# Mutating a minibinder against a TPM domain-containing protein

The target is a TPM domain-containing protein from Sphaerotilaceae.

Target sequence: MTHTLLRTLRHLATGRRAVKRALDATALQRLQQAITASEQGHDGQIRLCVEAALPWRYLRGRASPRDRALTMFAKLRVWDTERNNGVLVYLLLADRAIEVVADRALHRRIAPADWQTLVEAMRGPLHEGRHEQALQTAVATLDGWLRQHFPADPSPARTRDNELPDQVELG

Starting binder: SIAFLERLIKGFRRRLAFLIANGGNIDKEMPDDDEDAPGENYYSIAQQMDIPEVRQLLKELKAALAELQ

The predicted pose of the binder on its target:
Amino acid sequence: MTHTLLRTLRHLATGRRAVKRALDATALQRLQQAITASEQGHDGQIRLCVEAALPWRYLRGRASPRDRALTMFAKLRVWDTERNNGVLVYLLLADRAIEVVADRALHRRIAPADWQTLVEAMRGPLHEGRHEQALQTAVATLDGWLRQHFPADPSPARTRDNELPDQVELG
Amino acid sequence: SIAFLERLIKGFRRRLAFLIANGGNIDKEMPDDDEDAPGENYYSIAQQMDIPEVRQLLKELKAALAELQ
């Protein structure tokens, strides 16, 4: 059985119930609250996206999880921030894949080794089925980096509060 | 697993028959009858496939089943 067929079988077997098993409504609320609380301290944007499986056209084109994450970055308008400091955390459950896609301003301020450390910190919990814990780790780490490099203006007249939705995007 | 492959072959034969009956129109929605649904995401993927794609997948599934037997 070819590798491509095995991948297709995994995606056929992984649907919305897998997402619900990974993140229940309470977990989604806690993640949204963490993002909203984080935005009080920085003027960047954090988006989370969890998909069960790829659409067929991505499977037939042999798209990588990174290819889909870049599409979702564009589709969710993570690029649409004033300081180019949006970041997407993307999980693809069928492939057990983690992708973190940061816009230019954040990307160039964080060393490649630190991105790798973040992804590795998420792998353990994800391997154990603790999807919320992995995503909370990502939010906490990204929050720390965004507060360091893009601290919020404490003035109440600050106009750039939230350019993107805080809710977790599910596929 | 052999049972999973057999359910997929049955499901995609049904998709093929539906497409042929509807002139290959992929926009026409196939009825969601889940009695023998061959996996959690079958209907989502099958609904996006055209006749040549379903035929190719059936060929590959049948070859994989023959390998396991």
């Amino acid at each position: 059985m070819t590798h491509t067929l095995l991948r297709t079988l995994r995606h056929l077997a992984t649907g919305r119930r897998a997402v619900k098993r990974a993140l229940d409504a309470t977990a989604l609320q806690r993640l949204q609250q963490a993002i909203t609380a984080s935005e009080q301290g920085h003027d960047g944007q954090i988006r989370l996206c969890v998909e069960a499986a790829l659409p067929w056209r991505y499977l037939r084109g042999r798209a990588s999880p990174r290819d889909r994450a870049l599409t979702m970055f564009a589709k969710l308008r993570v690029w649409d921030t004033e300081r180019n400091n949006g970041v997407l955390v993307y999980l693809l459950l069928a492939d057990r894949a983690i992708e973190v896609v940061a816009d230019r301003a954040l990307h160039r301020r964080i060393a490649p080794a630190d991105w790798q450390t973040l992804v590795e910190a998420m792998r353990g919990p994800l391997h154990e089925g603790r999807h919320e814990q992995a995503l909370q780790t990502a939010v906490a780490t990204l929050d720390g980096w965004l507060r360091q490099h893009f601290p919020a203006d404490p003035s109440p007249a600050r106009t750039r509060d939230n350019e993107l939705p805080d809710q977790v995007e599910l596929g | 697993s052999i049972a999973f492959l057999e359910r997929l072959i049955k499901g995609f034969r049904r998709r093929l028959a539906f497409l042929i009956a509807n002139g290959g129109n992929i926009d026409k929605e196939m009825p969601d009858d889940d009695e023998d649904a061959p996996g959690e995401n079958y209907y989502s993927i099958a609904q996006q496939m055209d006749i040549p794609e379903v035929r190719q997948l059936l060929k590959e599934l049948k070859a994989a089943l023959a390998e396991l037997q």

Every structure and outcome here is a computer model's prediction, not a laboratory measurement.

## Step 1: N41->G

Binder loop residue N41 hydrogen-bonds to the backbone of target H11 and L12 and rests against L12, T14 and G15. True or false: N41->G strengthens binding.

Prediction: False; binding is essentially unchanged. G41 only grazes those residues, and binder L5 leaves target M1. New contacts, binder F4 with target A13 and binder E60 with target L5, may compensate. The template, meaning the best design so far, remains the starting binder.

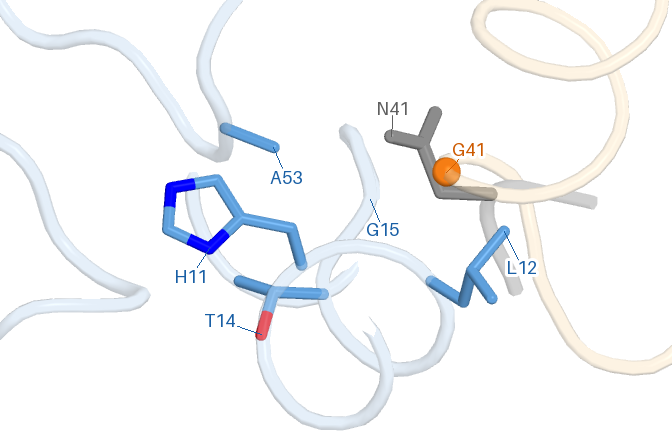
Binder N41->G, old side chain gray and new orange, with target H11, L12, T14, G15 and A53 in blue. Here and below, any dashes link polar atoms that lie close in one sampled model; the text counts only contacts that most of the models share.

## Step 2: E53->W

E53, in binder helix 3, lies against target W56 and R60, hydrogen-bonding to the first and forming a salt bridge with the second. Is complex formation favoured or disfavoured by E53->W?

Prediction: Strongly disfavoured. No reliable binding arrangement emerges. Tryptophan cannot replace the salt bridge and may be too bulky here.

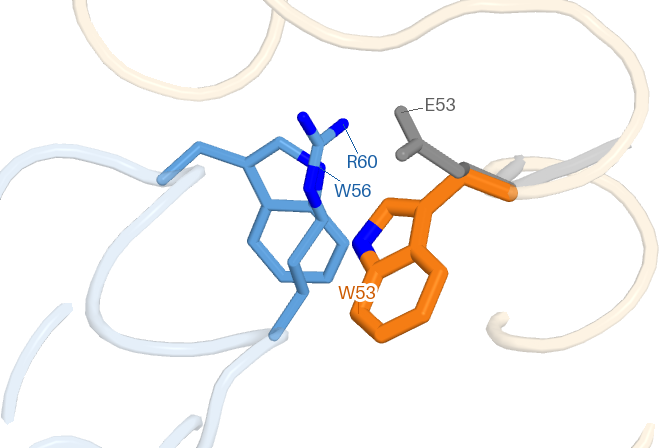
Binder E53->W laid onto the earlier pose, with target W56 and R60.

## Step 3: Q48->V

Q48, in binder helix 2, touches target W56 and hydrogen-bonds to its backbone. Which direction does binding move with Q48->V?

Prediction: Sharply downward. The binder's placement becomes uncertain, probably because valine's short, nonpolar side chain cannot supply that hydrogen bond.

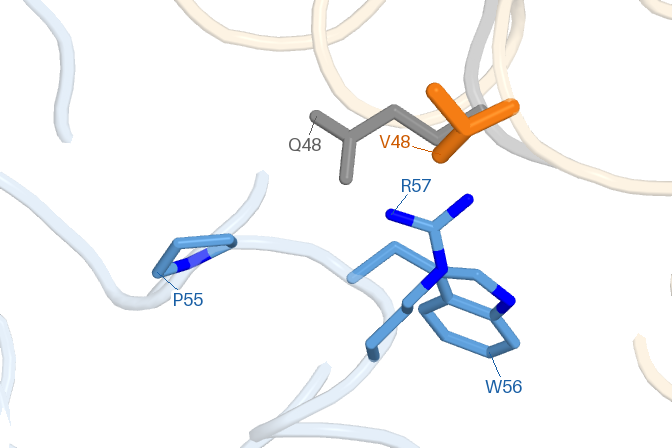
Binder Q48->V with target P55, W56 and R57.

## Step 4: N41->Y

The template retains N41, nestled against the target backbone around H11 to G15. Does N41->Y weaken binding?

Prediction: Yes, severely. The model finds no convincing complex. Since glycine is tolerated, crowding by the ring is a likelier cause than lost hydrogen bonds.

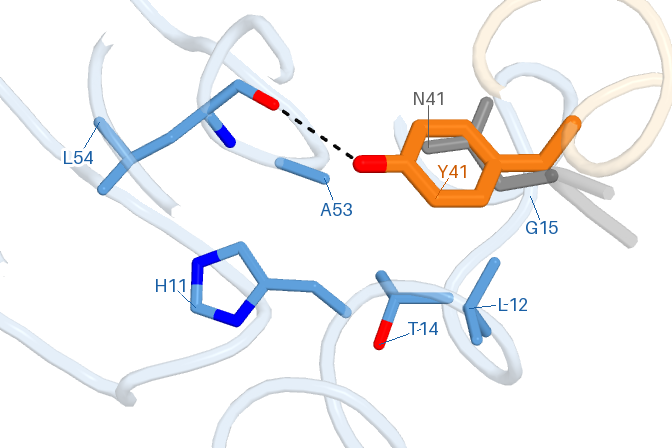
Binder N41->Y with target H11, L12, T14, G15, A53 and L54.

## Step 5: E53->Y

Binder E53 still pairs with target W56 and R60. How would binding shift if the binder took on E53->Y?

Prediction: It would likely weaken greatly. No dependable pose appears. Tyrosine can hydrogen-bond, but like tryptophan it adds bulk and removes the charge, either of which may be responsible.

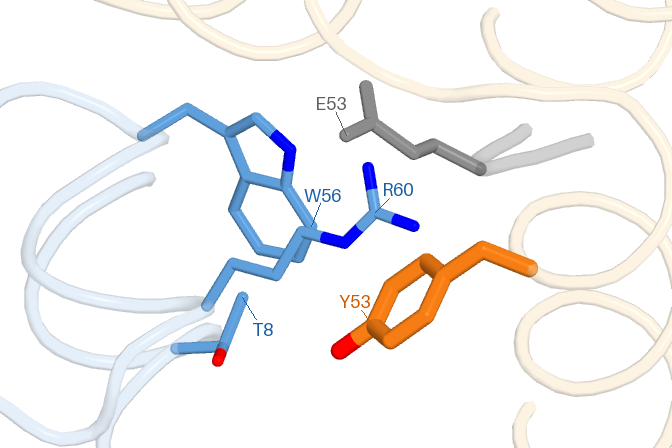
Binder E53->Y with target T8, W56 and R60.

## Step 6: E53->D

This mutation shortens the binder acid facing target W56 and R60 by one carbon. Should E53->D be considered a downgrade from the template?

Prediction: No, an upgrade, and it becomes the template. D53 keeps its W56 contacts and the salt bridge, though it stops packing against R60. Binder E60 also meets target L5. The shorter acid may hold the same partners with less flexibility to lose.

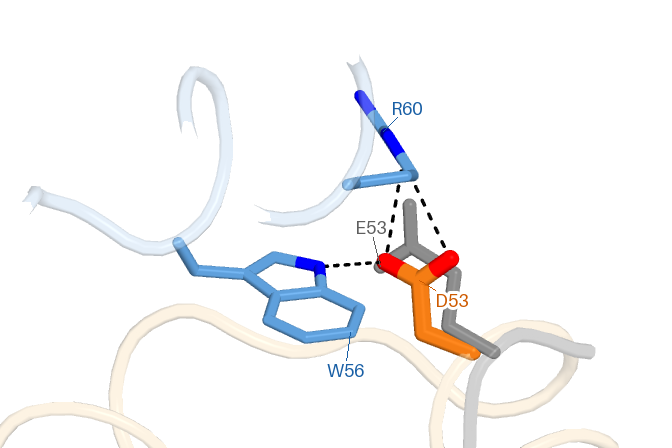
Binder E53->D with target W56 and R60.

## Step 7: Y42->D

Y42, in binder helix 2, only brushes target L12. True or false: Y42->D strengthens binding.

Prediction: False; binding gets much weaker. The binder shifts, with D42 against target G15. Binder F4 loses target L9, while binder L8 and E40 lose their packing and backbone hydrogen bond, respectively, with target L12. The tyrosine may support the binder's own shape.

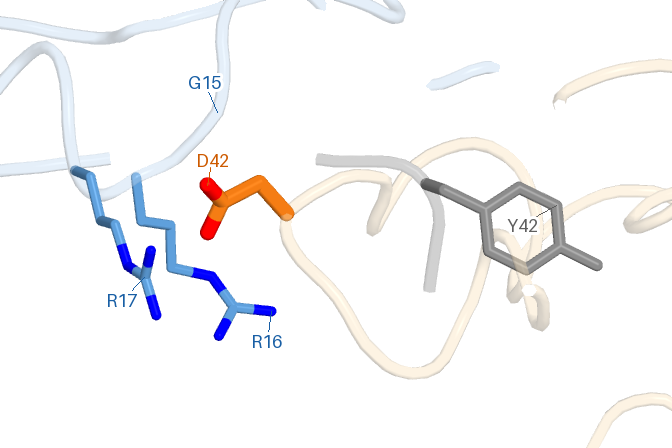
Y42->D, the old binder laid onto the new pose, with target G15, R16 and R17.

## Step 8: S44->E

S44, in binder helix 2, makes no consistent contact with the target. Is complex formation favoured or disfavoured by S44->E?

Prediction: Favoured, and E44 joins the template. It forms a salt bridge with target R16, which plausibly outweighs the loss of binder E40's hydrogen bond to the backbone of target R17.

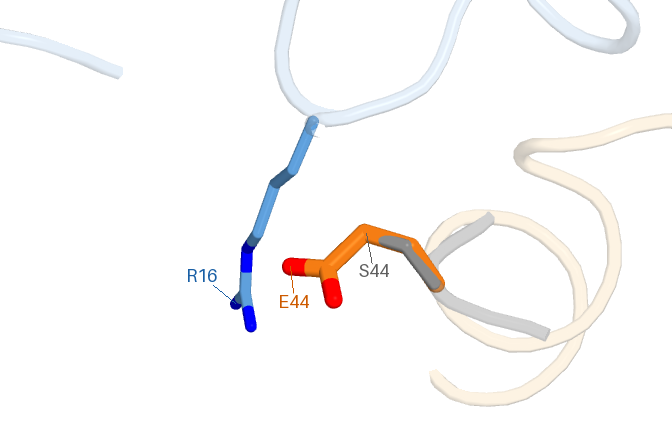
Binder S44->E with target R16.

## Step 9: E44->W

Binder E44 now pairs with target R16. Which direction does binding move with E44->W?

Prediction: Nowhere; it stays about flat, so E44 remains. W44 lies against target L54 and P55, and binder N41 gains a hydrogen bond to the backbone of target T14. These contacts seem to offset the lost salt bridge.

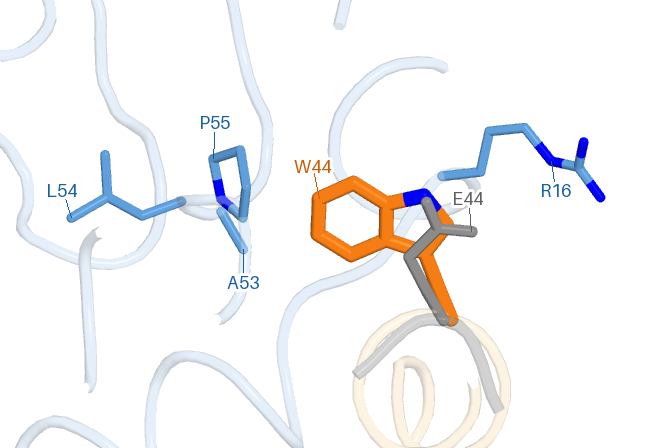
Binder E44->W with target R16, A53, L54 and P55.

## Step 10: D53->Y

Binder D53 hydrogen-bonds to target W56 and pairs with the charge of target R60. Does D53->Y weaken binding?

Prediction: Yes, greatly. The binder again cannot be placed with confidence, suggesting that even the improved template needs a compact acid here.

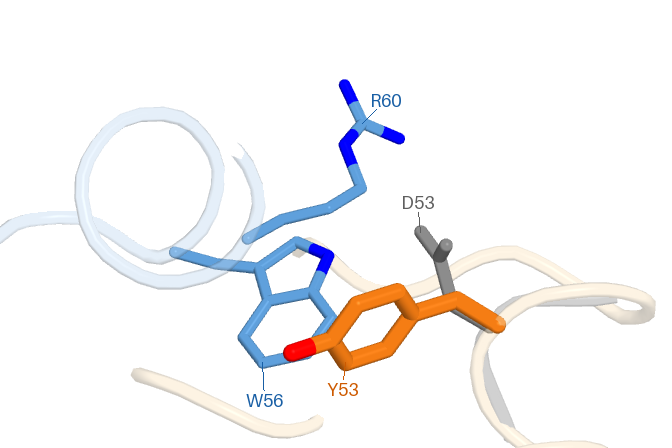
Binder D53->Y laid onto the earlier pose, with target W56 and R60.

## Step 11: E60->I

E60, in binder helix 3, leans on target L5. How would binding shift with E60->I?

Prediction: It would likely weaken substantially. I60 still touches target L5, but binder L5 loses target L9, and binder A64 and E67 lose target M1. Isoleucine, uncharged and branched near the backbone, may change how helix 3 sits.

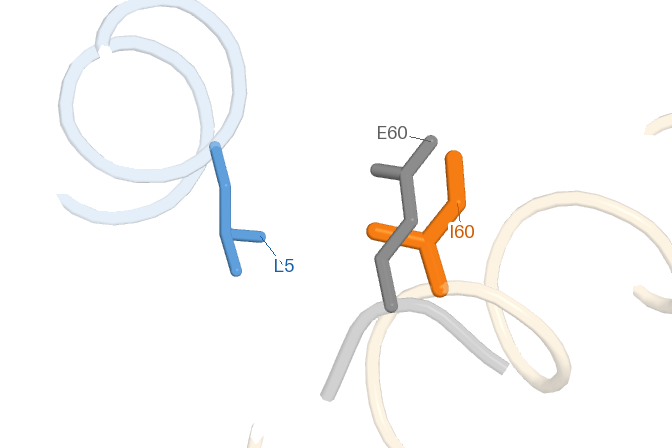
Binder E60->I with target L5.

## Step 12: E60->D

The template keeps E60 against target L5. Should E60->D be considered a downgrade?

Prediction: No, essentially a lateral move, and E60 stays. D60 preserves the contact. Set beside isoleucine, this suggests that charge or polarity matters more here than length.

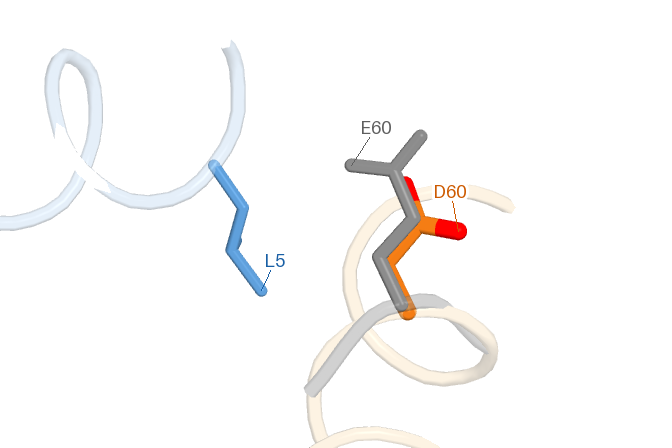
Binder E60->D with target L5.

## Step 13: I45->V

I45, in binder helix 2, sits among target H11, L12 and W56. True or false: I45->V strengthens binding.

Prediction: False; binding gets weaker. V45 reaches L12 and W56 but not H11. With one carbon fewer, it probably underfills the space.

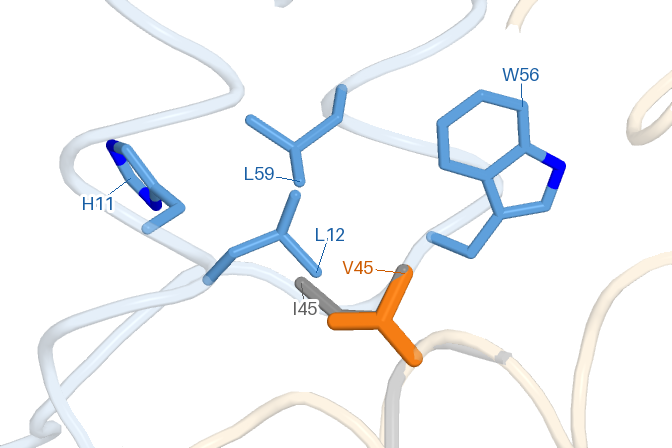
Binder I45->V with target H11, L12, W56 and L59.

## Step 14: G39->A

Binder loop residue G39 makes only glancing contact with target L12. Is complex formation favoured or disfavoured by G39->A?

Prediction: Favoured, and A39 enters the template. It settles against target L12, although binder L5 loses target L9, binder I45 loses target W56, and binder E40 loses its backbone hydrogen bond with target L12. The added methyl's packing, or a stiffer loop, may outweigh those losses.

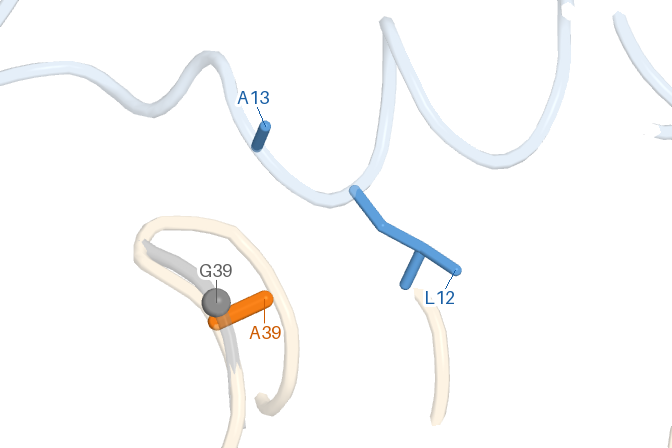
Binder G39->A with target L12 and A13.

## Step 15: E67->I

E67, near the end of binder helix 3, hydrogen-bonds to the backbone of target M1. Which direction does binding move with E67->I?

Prediction: Nowhere appreciable, so E67 stays. I67 has no lasting target contact. A hydrogen bond between chain ends, which are often mobile, may contribute little.

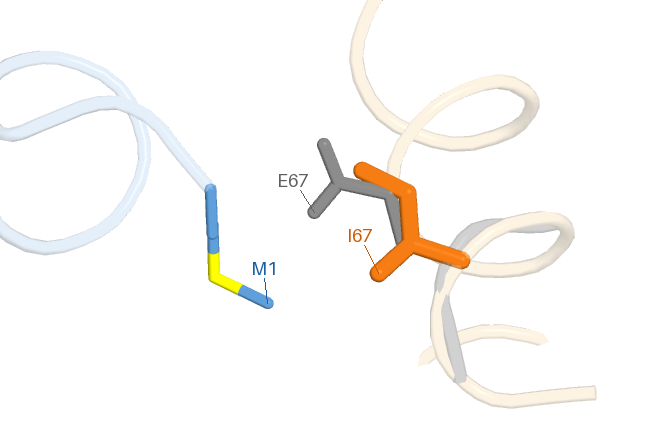
Binder E67->I with target M1.

## Step 16: L57->F

L57, in binder helix 3, scarcely reaches target L5 and T8. Does L57->F weaken binding?

Prediction: No, binding looks unaffected, and L57 stays. F57 presses against target L5, T8 and L12, while binder E60 loses target L5. The gain and loss may cancel.

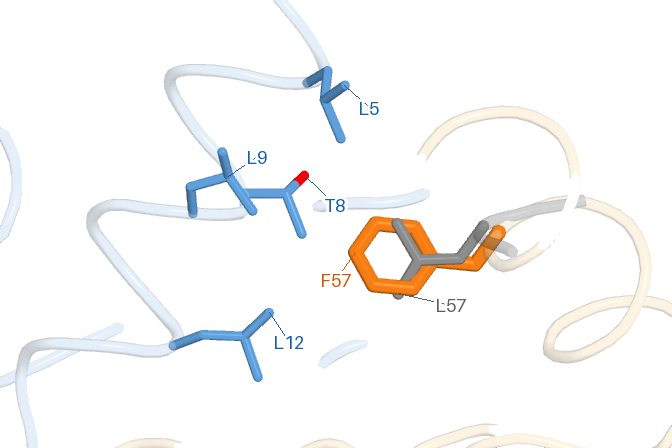
Binder L57->F with target L5, T8, L9 and L12.

## What this target wants

The best design carries E53->D, S44->E and G39->A. It is predicted to bind far better than the start, with a confidently modelled interface.

Final binder: SIAFLERLIKGFRRRLAFLIANGGNIDKEMPDDDEDAPAENYYEIAQQMDIPDVRQLLKELKAALAELQ

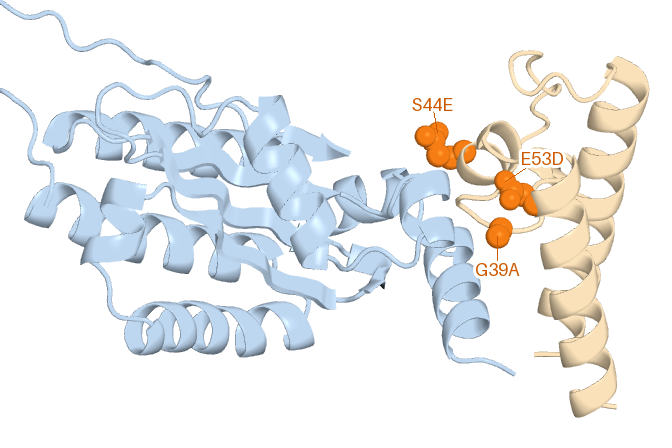
The final complex, target pale blue and binder pale orange, with side chains that differ from the start as orange spheres.

The predictions favour nonpolar cover for target L12, supplied by binder L8, F12, A39 and I45. Alanine is preferred to glycine at 39, and isoleucine to valine at 45. Target W56 is held by binder Q48, M49 and D53, which together combine packing with hydrogen bonds.

They also favour acids facing the target's arginines: binder E40, E44 and D53 pair with target R21, R16 and R60, respectively. Aspartate does best of the residues tried at binder position 53, while 44 accepts tryptophan about as well as glutamate, and 60 accepts either acid.

In the binder, the predictions argue against aromatic rings at 53, tyrosine at 41, valine at 48, isoleucine at 60, and aspartate in place of Y42, even though that tyrosine hardly meets the target.